# Fitting a minibinder to a HEPN domain-containing protein

A protein surface that mixes aromatic, aliphatic and charged side chains poses a problem of balance. A binder must cover nonpolar atoms while compensating any polar group that it strips of water. Here the surface belongs to a HEPN domain-containing protein from Cyclobacteriaceae, and its partner is an 80-residue minibinder.

Target sequence: MRALLDTFNPRIETVNPIKKLTYTAMNTTKYETAFSEADEMLDQAKEELCRPQEDVVHYNVCKHAYKAIEKYMAGYLMHRGVEIHHNSHIKELLSQCRKIDNKFNDLNYDPVISAEDPEKLMMNLHTAQTFLRLAEKTRDYVRN

Starting binder sequence: MRRRRYRRLFRRLRREIRRLRAAGVPDSEIAARIADIAIAAGFPDFDAAADVHVSSSYSEREQKIMFLVDKELRRYRDAQ

Modelled complex:
């Protein structure tokens, strides 16, 4: 048998040997569902921002990107066996992600955390682009 | 889904946001009141972003208020 691993192993030709049958095509785990939902939210944010400038609704971009970040972090924590509490928001989710891997300290999440403060929240192009970029980087972090 | 009830609620919420803004109510208080209306109408999962054509009628300030409403509704749903 060739020593081939999943997508991050450049020398592996076969699917890794999964002794747990939790990854069959007919069984989707909760963390995979969260990642899939986050991908859909991210795609919706990108699609909105690609509309003609006069048609873009920045709130729609921000809302979808914000939800994508939450779902990516939740999926990451589920995958690592961390129980997600019913009241978890981005600030709490991020704190838990950082306890597992300090790479989450490399991204500046202040803009999305600041969205909790009405005095600092602005629904404009810059905020939308910032939220979207963070969502894309979060996707990359949770999948790698 | 009750599309007619949803669209009627959407229009009601928009009117109420504009009324409260005209009355000088702070944005966070507006959002809490709008969330309460949506909850009372049986739509604790109300999502203005789900109807792009209607949500495009919001000004930047109203979009901010809707983002705050989303947060209030999420908090309500999480507490159930």
């Amino acid at each position: 048998m060739r020593a081939l691993l999943d997508t991050f192993n450049p020398r592996i030709e076969t699917v890794n040997p999964i002794k747990k049958l939790t990854y069959t095509a007919m069984n989707t785990t909760k963390y995979e569902t969260a990642f899939s939902e986050a991908d859909e939210m991210l795609d919706q944010a990108k699609e909105e921002l690609c509309r003609p400038q006069e048609d873009v609704v920045h709130y729609n971009v921000c809302k979808h990107a914000y939800k994508a970040i939450e779902k990516y972090m939740a999926g990451y924590l589920m995958h690592r066996g961390v129980e997600i509490h019913h009241n978890s928001h981005i600030k709490e989710l991020l704190s838990q992600c950082r306890k597992i891997d300090n790479k989450f300290n490399d991204l500046n999440y202040d803009p999305v955390i600041s969205a909790e403060d009405p005095e600092k929240l602005m629904m404009n192009l810059h905020t939308a682009q910032t939220f979207l970029r963070l969502a894309e980087k979060t996707r990359d972090y949770v999948r790698n | 889904m009750r599309r007619r009830r949803y669209r009627r609620l959407f229009r009601r919420l928009r009117r109420e946001i504009r009324r409260l803004r005209a009355a000088g109510v702070p944005d966070s208080e507006i959002a809490a009141r709008i969330a309460d209306i949506a909850i009372a109408a049986g739509f604790p999962d109300f999502d203005a972003a789900a109807d792009v054509h209607v949500s495009s009628s919001y000004s930047e300030r109203e979009q901010k208020i809707m983002f705050l409403v989303d947060k209030e509704l999420r908090r309500y749903r999480d507490a159930q």

Every structure and binding effect described here is computed, not measured. Each step makes one or more swaps in the parent sequence, the best design up to that point, and is judged against it.

## Helix 4 and the surface around target Tyr59

Under Q63W, predicted affinity for the target goes down sharply. In the parent sequence, binder Gln63 on helix 4 lies against target Val57, Tyr59 and Met123 and hydrogen-bonds to the backbone of His58 and Tyr59. The variant cannot be placed reliably on the target. Tryptophan probably cannot reproduce the amide's hydrogen bonds in the space available, and the swap is dropped.

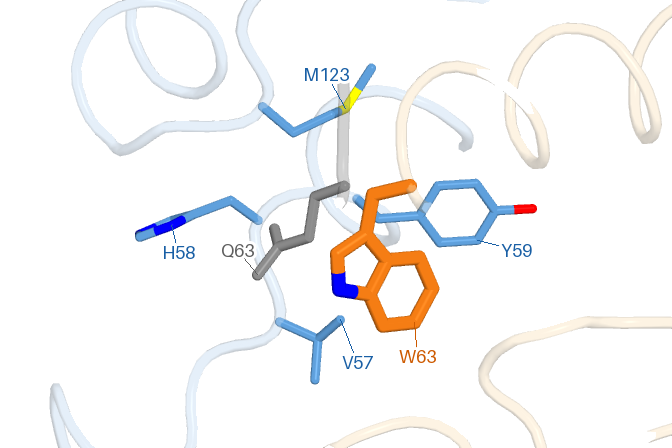
Q63W with target Val57, His58, Tyr59 and Met123, showing the old side chain in gray, the new one in orange and target residues in blue. These views use one predicted model apiece and draw its polar contacts as dashes; the text counts only contacts that most of the models share.

The F67Q variant's computed affinity decreases greatly. Binder Phe67, one turn farther along the helix, nestles among target Tyr59, Cys62, Lys63, Tyr66, Ala115, Leu121, Met123 and Phe131. Glutamine makes no lasting contact, and the binder adopts a different pose. A polar amide is presumably a poor filling for this largely nonpolar pocket, so Phe67 stays.

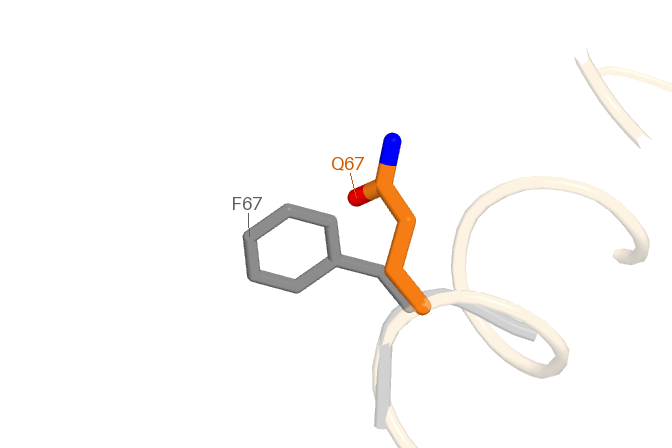
F67Q, with the old binder laid onto the new pose and no target residue near enough to draw.

Q63F+R74K likely makes a far poorer binder than the parent sequence, according to the prediction. Besides the Gln63 amide, this step removes binder Arg74, which forms a salt bridge with target Glu70, hydrogen-bonds to the Ser88 backbone and touches His89. No dependable pose emerges. The swaps cannot be judged separately, although the result agrees with Q63W in suggesting that a ring cannot replace the amide. Neither is kept.

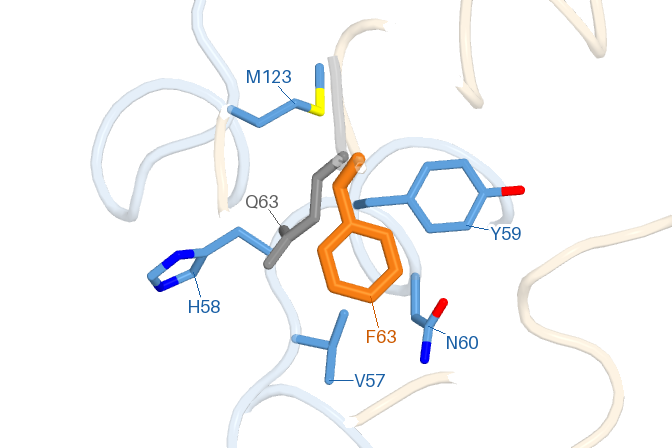
Q63F, with the variant laid onto the earlier pose beside target Val57, His58, Tyr59, Asn60 and Met123.

## Helix 3 and the loop before it

Per the model, D47L probably enhances recognition of the target by a wide margin. Binder Asp47 on helix 3 forms a salt bridge with target Lys63, whereas leucine only grazes that residue, so new hydrophobic packing by leucine is an unlikely explanation.

The neighbors change more. Binder Asp51 takes over the bridge to target Lys63 and uses its backbone to hydrogen-bond with target Asn60, while binder Ala50 replaces Ala48 against target Tyr59. Binder Ala49 and Ser55 lose their contacts with target Lys63 and Asn60, respectively. Helix 3 apparently settles into a more favorable position, and D47L enters the parent sequence.

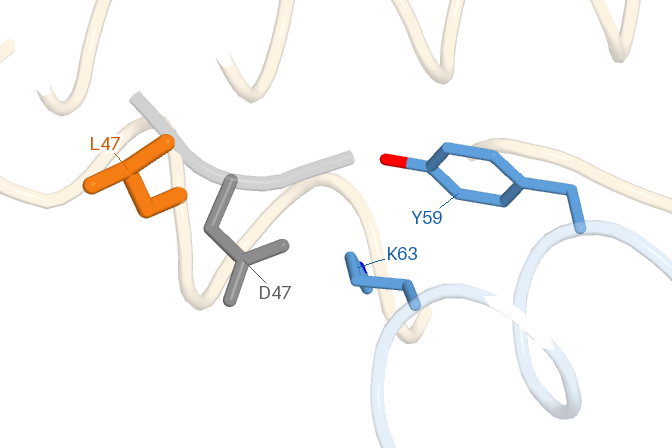
D47L with target Tyr59 and Lys63.

With F43P, the modelled association seems to deteriorate severely. Neither residue at this binder loop position touches the target consistently, yet helix 3 rearranges. Binder Ala50 leaves target Tyr59, and binder Asp51 trades its hydrogen bonds to target Asn60 and His64 for a salt bridge with Lys67. New backbone hydrogen bonds from binder Val52 to target Tyr59 and Lys63 evidently do not compensate. Proline may constrain the loop, or the lost ring may support the binder's own fold. Phe43 stays.

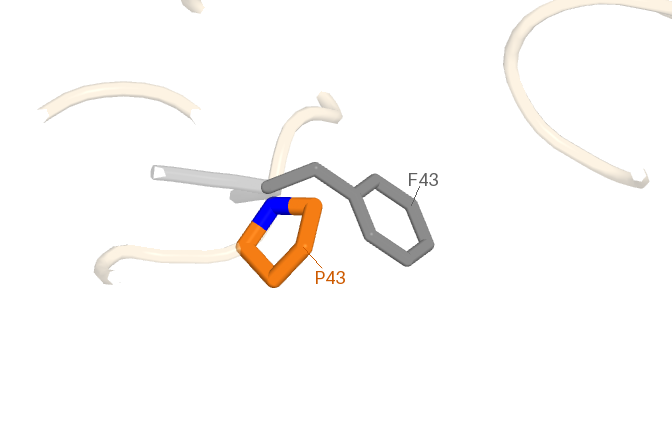
F43P, with no target residue near enough to draw.

## Along the face of helix 4

Note that D78A is expected to weaken the complex substantially. Binder Asp78, near the end of helix 4, only brushes target His86, while alanine rests against it. Elsewhere, target Lys63 gains a hydrogen bond to the backbone of binder Leu47 and loses its packing with binder Asp70. These small changes do not explain so large a loss. The swap is dropped.

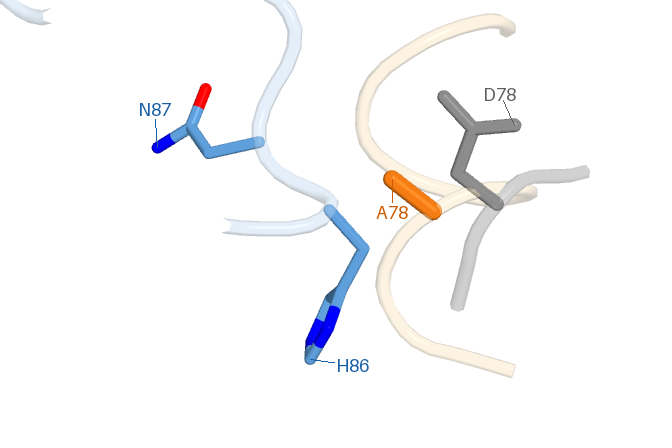
D78A with target His86 and Asn87.

Under R74M, predicted affinity holds steady. In the current parent sequence, binder Arg74 pairs with target Glu70 but also lies against the like-charged target Lys67. Methionine scarcely reaches that lysine, and binder Asp70 gains packing and a hydrogen bond with target Tyr59. Removing the charge plausibly gives up an attraction and a repulsion together. The parent sequence is unchanged.

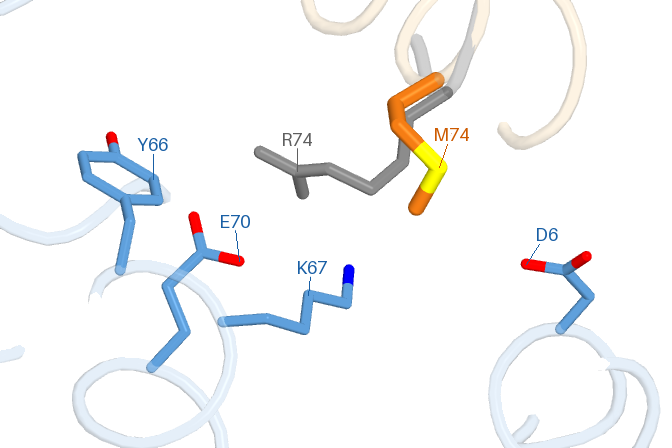
R74M with target Asp6, Tyr66, Lys67 and Glu70.

The F67I variant's computed affinity decreases steeply. The binder's phenyl ring spans the pocket from target Tyr59 and Cys62 to Leu121 and Met123, and with isoleucine no convincing complex forms. Hydrophobicity alone thus appears insufficient: a shorter, branched side chain probably lacks the reach and flat shape that the pocket accepts. Phe67 stays.

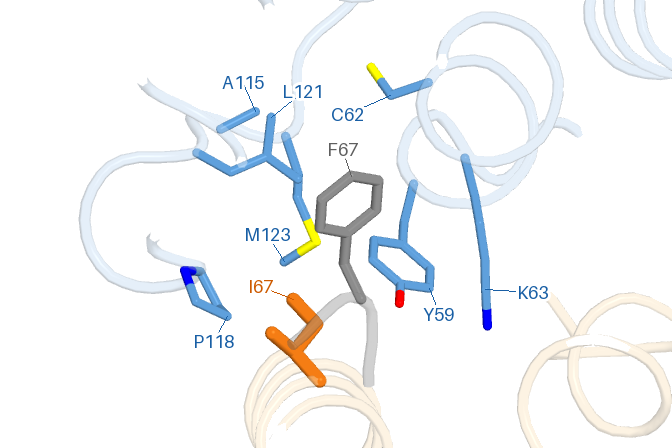
F67I with target Tyr59, Cys62, Lys63, Ala115, Pro118, Leu121 and Met123.

L68Q in the binder is predicted to give a likely poorer partner than the parent sequence. Binder Leu68 covers target Pro118 and Leu121, whereas glutamine keeps only Pro118. Farther away, binder Ala50, Asp51 and Ser56 lose contacts with target Tyr59, His64 and Glu54, respectively. Binder Glu60 gains contact with target Asn124, but binder Asp27 approaches the like-charged target Glu119. Reduced nonpolar coverage may unsettle the wider interface, and Leu68 is retained.

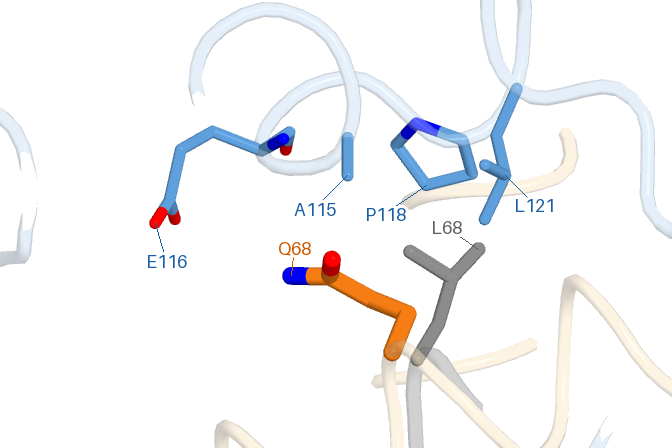
L68Q with target Ala115, Glu116, Pro118 and Leu121.

Per the model, S28G+R74D probably enhances recognition of the target. On helix 2, binder Ser28 touches target Pro118, which glycine hardly reaches. On helix 4, Asp74 gives up arginine's bridge to target Glu70 and forms one with target Lys67, turning a repulsion into an attraction.

Binder Leu68 also gains contact with target Glu116, and the backbone of binder Leu47 hydrogen-bonds to target Lys63. Binder Asp70 exchanges packing against that lysine for a hydrogen bond to target Tyr59. Charge reversal is an appealing explanation, since neutral methionine brings no gain, but neither swap is tested alone. Both enter the parent sequence.

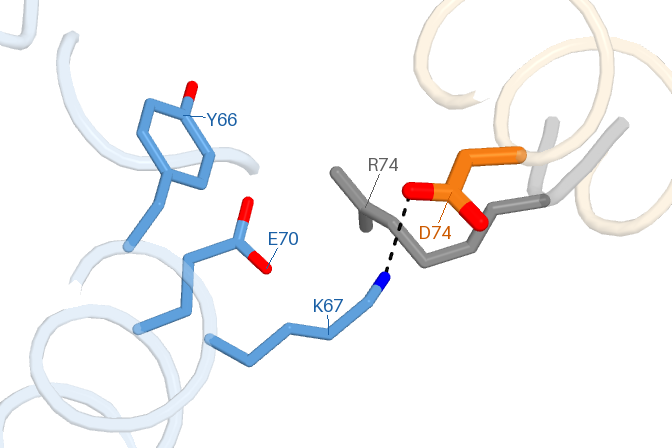
R74D with target Tyr66, Lys67 and Glu70.

## The loops and the rim

With S56Y, the modelled association seems to deteriorate markedly. Binder Ser56, in the loop before helix 4, hydrogen-bonds to the backbone of target Glu54 and rests on Asp55. Tyrosine instead makes only glancing contact with target Arg51 and Val57. Binder Gln63 also loses its hydrogen bond to target His58, and binder Arg75 its salt bridge to target Glu116. The bulky ring may push the loop aside and disturb helix 4. Ser56 stays.

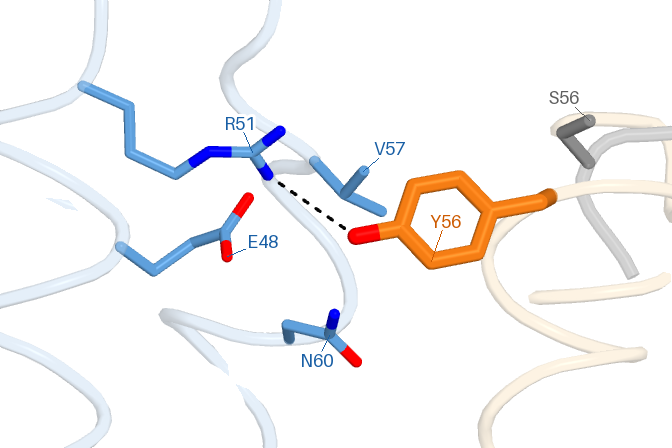
S56Y, with the old binder laid onto the new pose beside target Glu48, Arg51, Val57 and Asn60.

K71R is expected to leave the strength of the complex essentially unchanged. Either side chain at this helix 4 position lies against target Tyr66 and Glu116, although in the variant binder Asp74 comes near the like-charged target Glu70. Both residues are long and positive and apparently serve equally well. The parent sequence keeps Lys71.

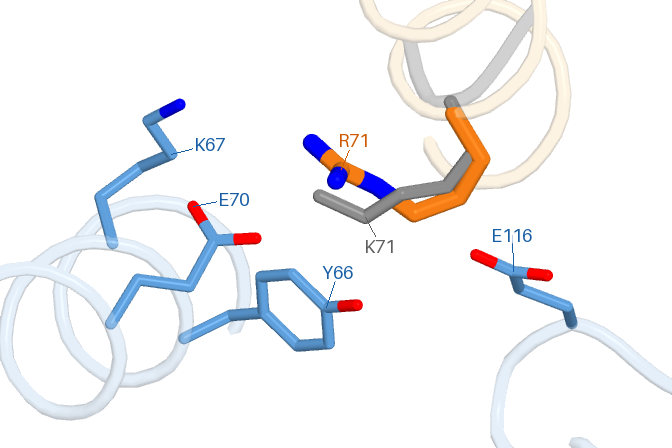
K71R with target Tyr66, Lys67, Glu70 and Glu116.

Under S56P, predicted affinity stays about level. Proline gives up the binder's hydrogen bond to target Glu54, keeps contact with Asp55 and adds Val57. Read alongside S56Y, this suggests that compact size matters more here than the serine hydroxyl. With no gain, the swap is not carried forward.

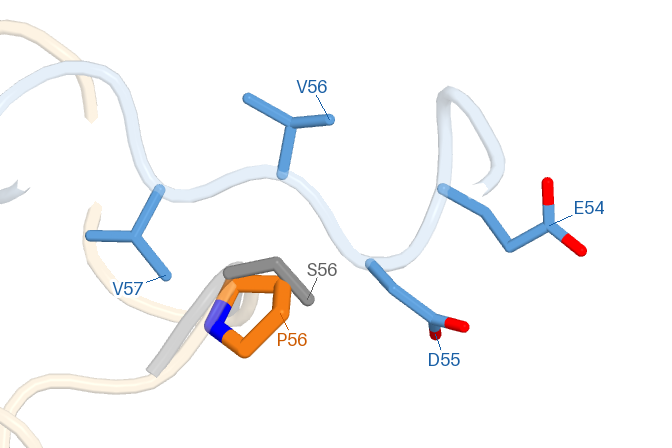
S56P with target Glu54, Asp55, Val56 and Val57.

The P44S variant's computed affinity is maintained. Neither proline nor serine at this binder loop position makes a persistent target contact. The loop seems to manage without proline's rigidity here, in contrast to its sensitivity at the adjacent position 43. Pro44 remains.

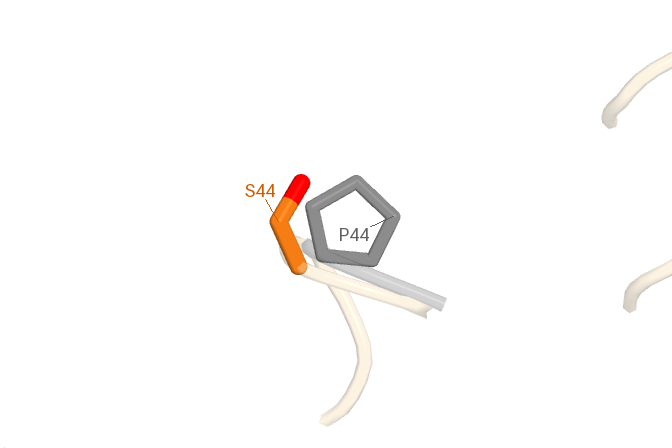
P44S, with no target residue near enough to draw.

## The supporting helices and the tip of helix 4

A32E+D78A is modelled as likely on par with the parent sequence. Binder position 32, on helix 2, has no regular partner on the target before or after the swap. Binder Asp78 now hydrogen-bonds through its backbone to target His86 and touches Asn87, and alanine keeps only the Asn87 contact. The earlier penalty for D78A does not recur, though this step cannot distinguish an effect of A32E from one of the changed parent sequence. Neither swap is kept.

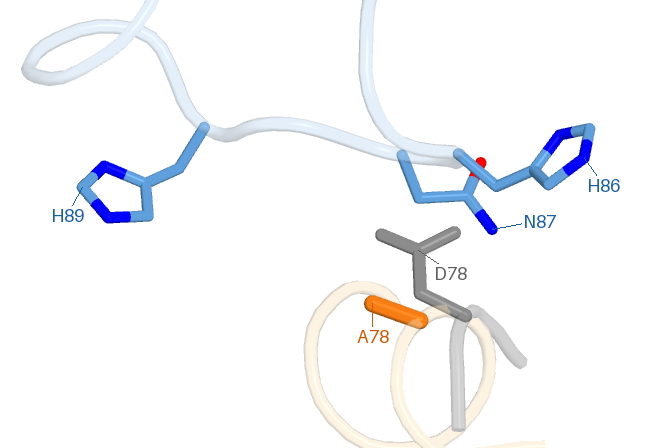
D78A with target His86, Asn87 and His89.

Per the model, R21L probably leaves recognition of the target intact. Binder position 21 lies on helix 1 and does not steadily engage the target with either side chain. A close approach between binder Arg77 and target Lys67, both positive, disappears without evident benefit. Arg21 stays.

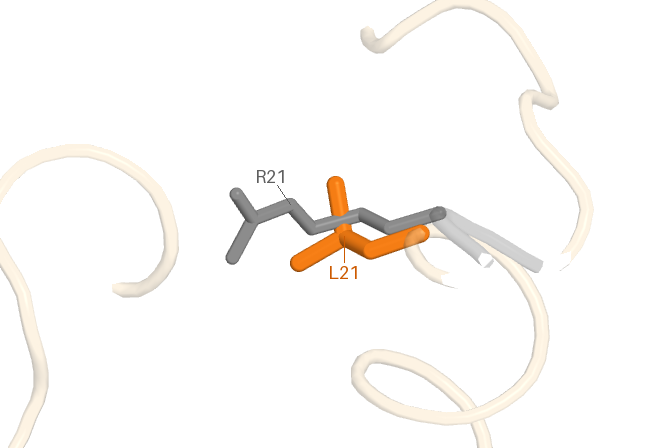
R21L, with no target residue near enough to draw.

With V25L, the predicted association seems to hold. In the binder loop between helices 1 and 2, neither valine nor leucine has a lasting contact with the target. The extra methylene group is presumably easy to accommodate, and the parent sequence is unchanged.

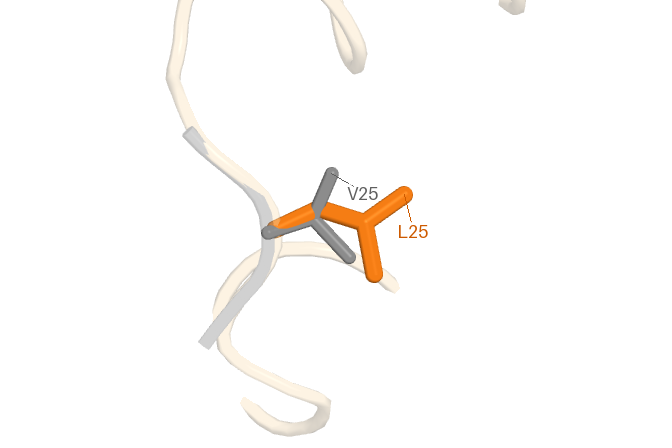
V25L, with no target residue near enough to draw.

Note that D78A, now made alone, is expected to leave the complex about as strong as before. Alanine loses the binder's backbone hydrogen bond to target His86 but lies against both His86 and Asn87. A32E is therefore unnecessary for this tolerance. The same swap is costly before S28G+R74D and neutral afterward, perhaps because Asp74 changes the charge balance along helix 4. Asp78 is retained.

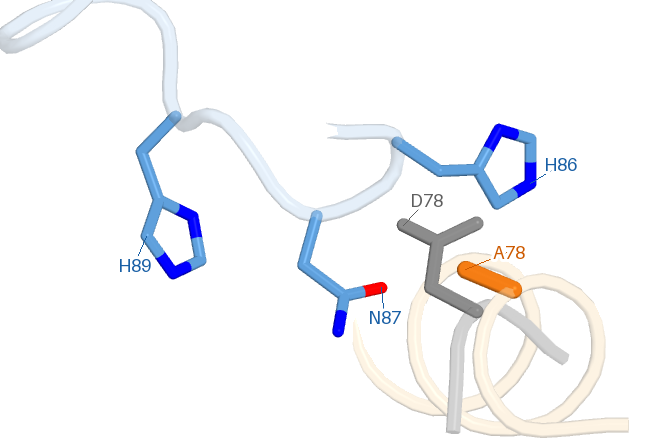
D78A with target His86, Asn87 and His89.

## The pocket beside target Phe131

Under F67Y, predicted affinity holds steady. Like phenylalanine, binder Tyr67 contacts target Tyr59, Cys62, Ala115, Leu121, Met123 and Phe131, though it no longer touches Lys63 or Tyr66. Binder Arg77 also moves away from target Lys67. Set against glutamine and isoleucine, tyrosine suggests that the pocket depends on an aromatic ring and tolerates an added hydroxyl. The parent sequence keeps Phe67.

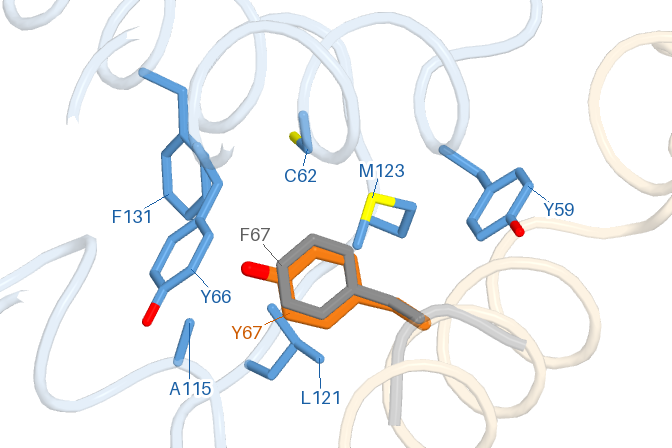
F67Y with target Tyr59, Cys62, Tyr66, Ala115, Leu121, Met123 and Phe131.

## The interface as a whole

The best design carries S28G+D47L+R74D. It is predicted to bind far better than the starting design, and its interface is modelled with confidence.

Final binder sequence: MRRRRYRRLFRRLRREIRRLRAAGVPDGEIAARIADIAIAAGFPDFLAAADVHVSSSYSEREQKIMFLVDKELDRYRDAQ

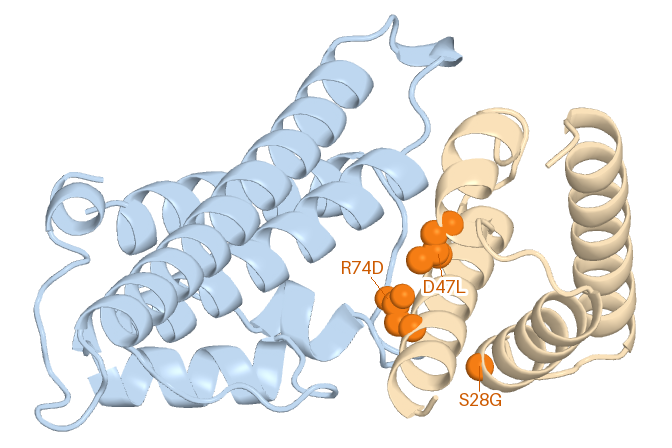
The whole final complex, with the target in pale blue, the binder in pale orange and side chains that differ from the start as orange spheres.

The predictions favor a binder anchored by helix 4. Binder position 67 calls for an aromatic ring, phenylalanine or tyrosine, in the pocket lined by target Tyr59, Leu121, Met123 and Phe131. Beside it, glutamine at binder position 63 supplies hydrogen bonds to the target backbone, and leucine at 68 covers target Pro118 and Leu121.

Around this center, the favored design pairs binder Asp51 with target Lys63, an arrangement that appears with leucine at binder position 47. It also pairs binder Asp74 with target Lys67, although that gain is seen only together with binder Gly28. Binder position 56 suits a compact residue such as serine or proline, and position 71 accepts lysine or arginine.

The predictions argue against bulky rings at binder positions 56 and 63, glutamine or isoleucine at 67, glutamine at 68 and proline at 43. The swaps tried away from the interface at 21, 25 and 44 make little difference, while alanine at 78 is tolerated only in the designs carrying S28G+R74D.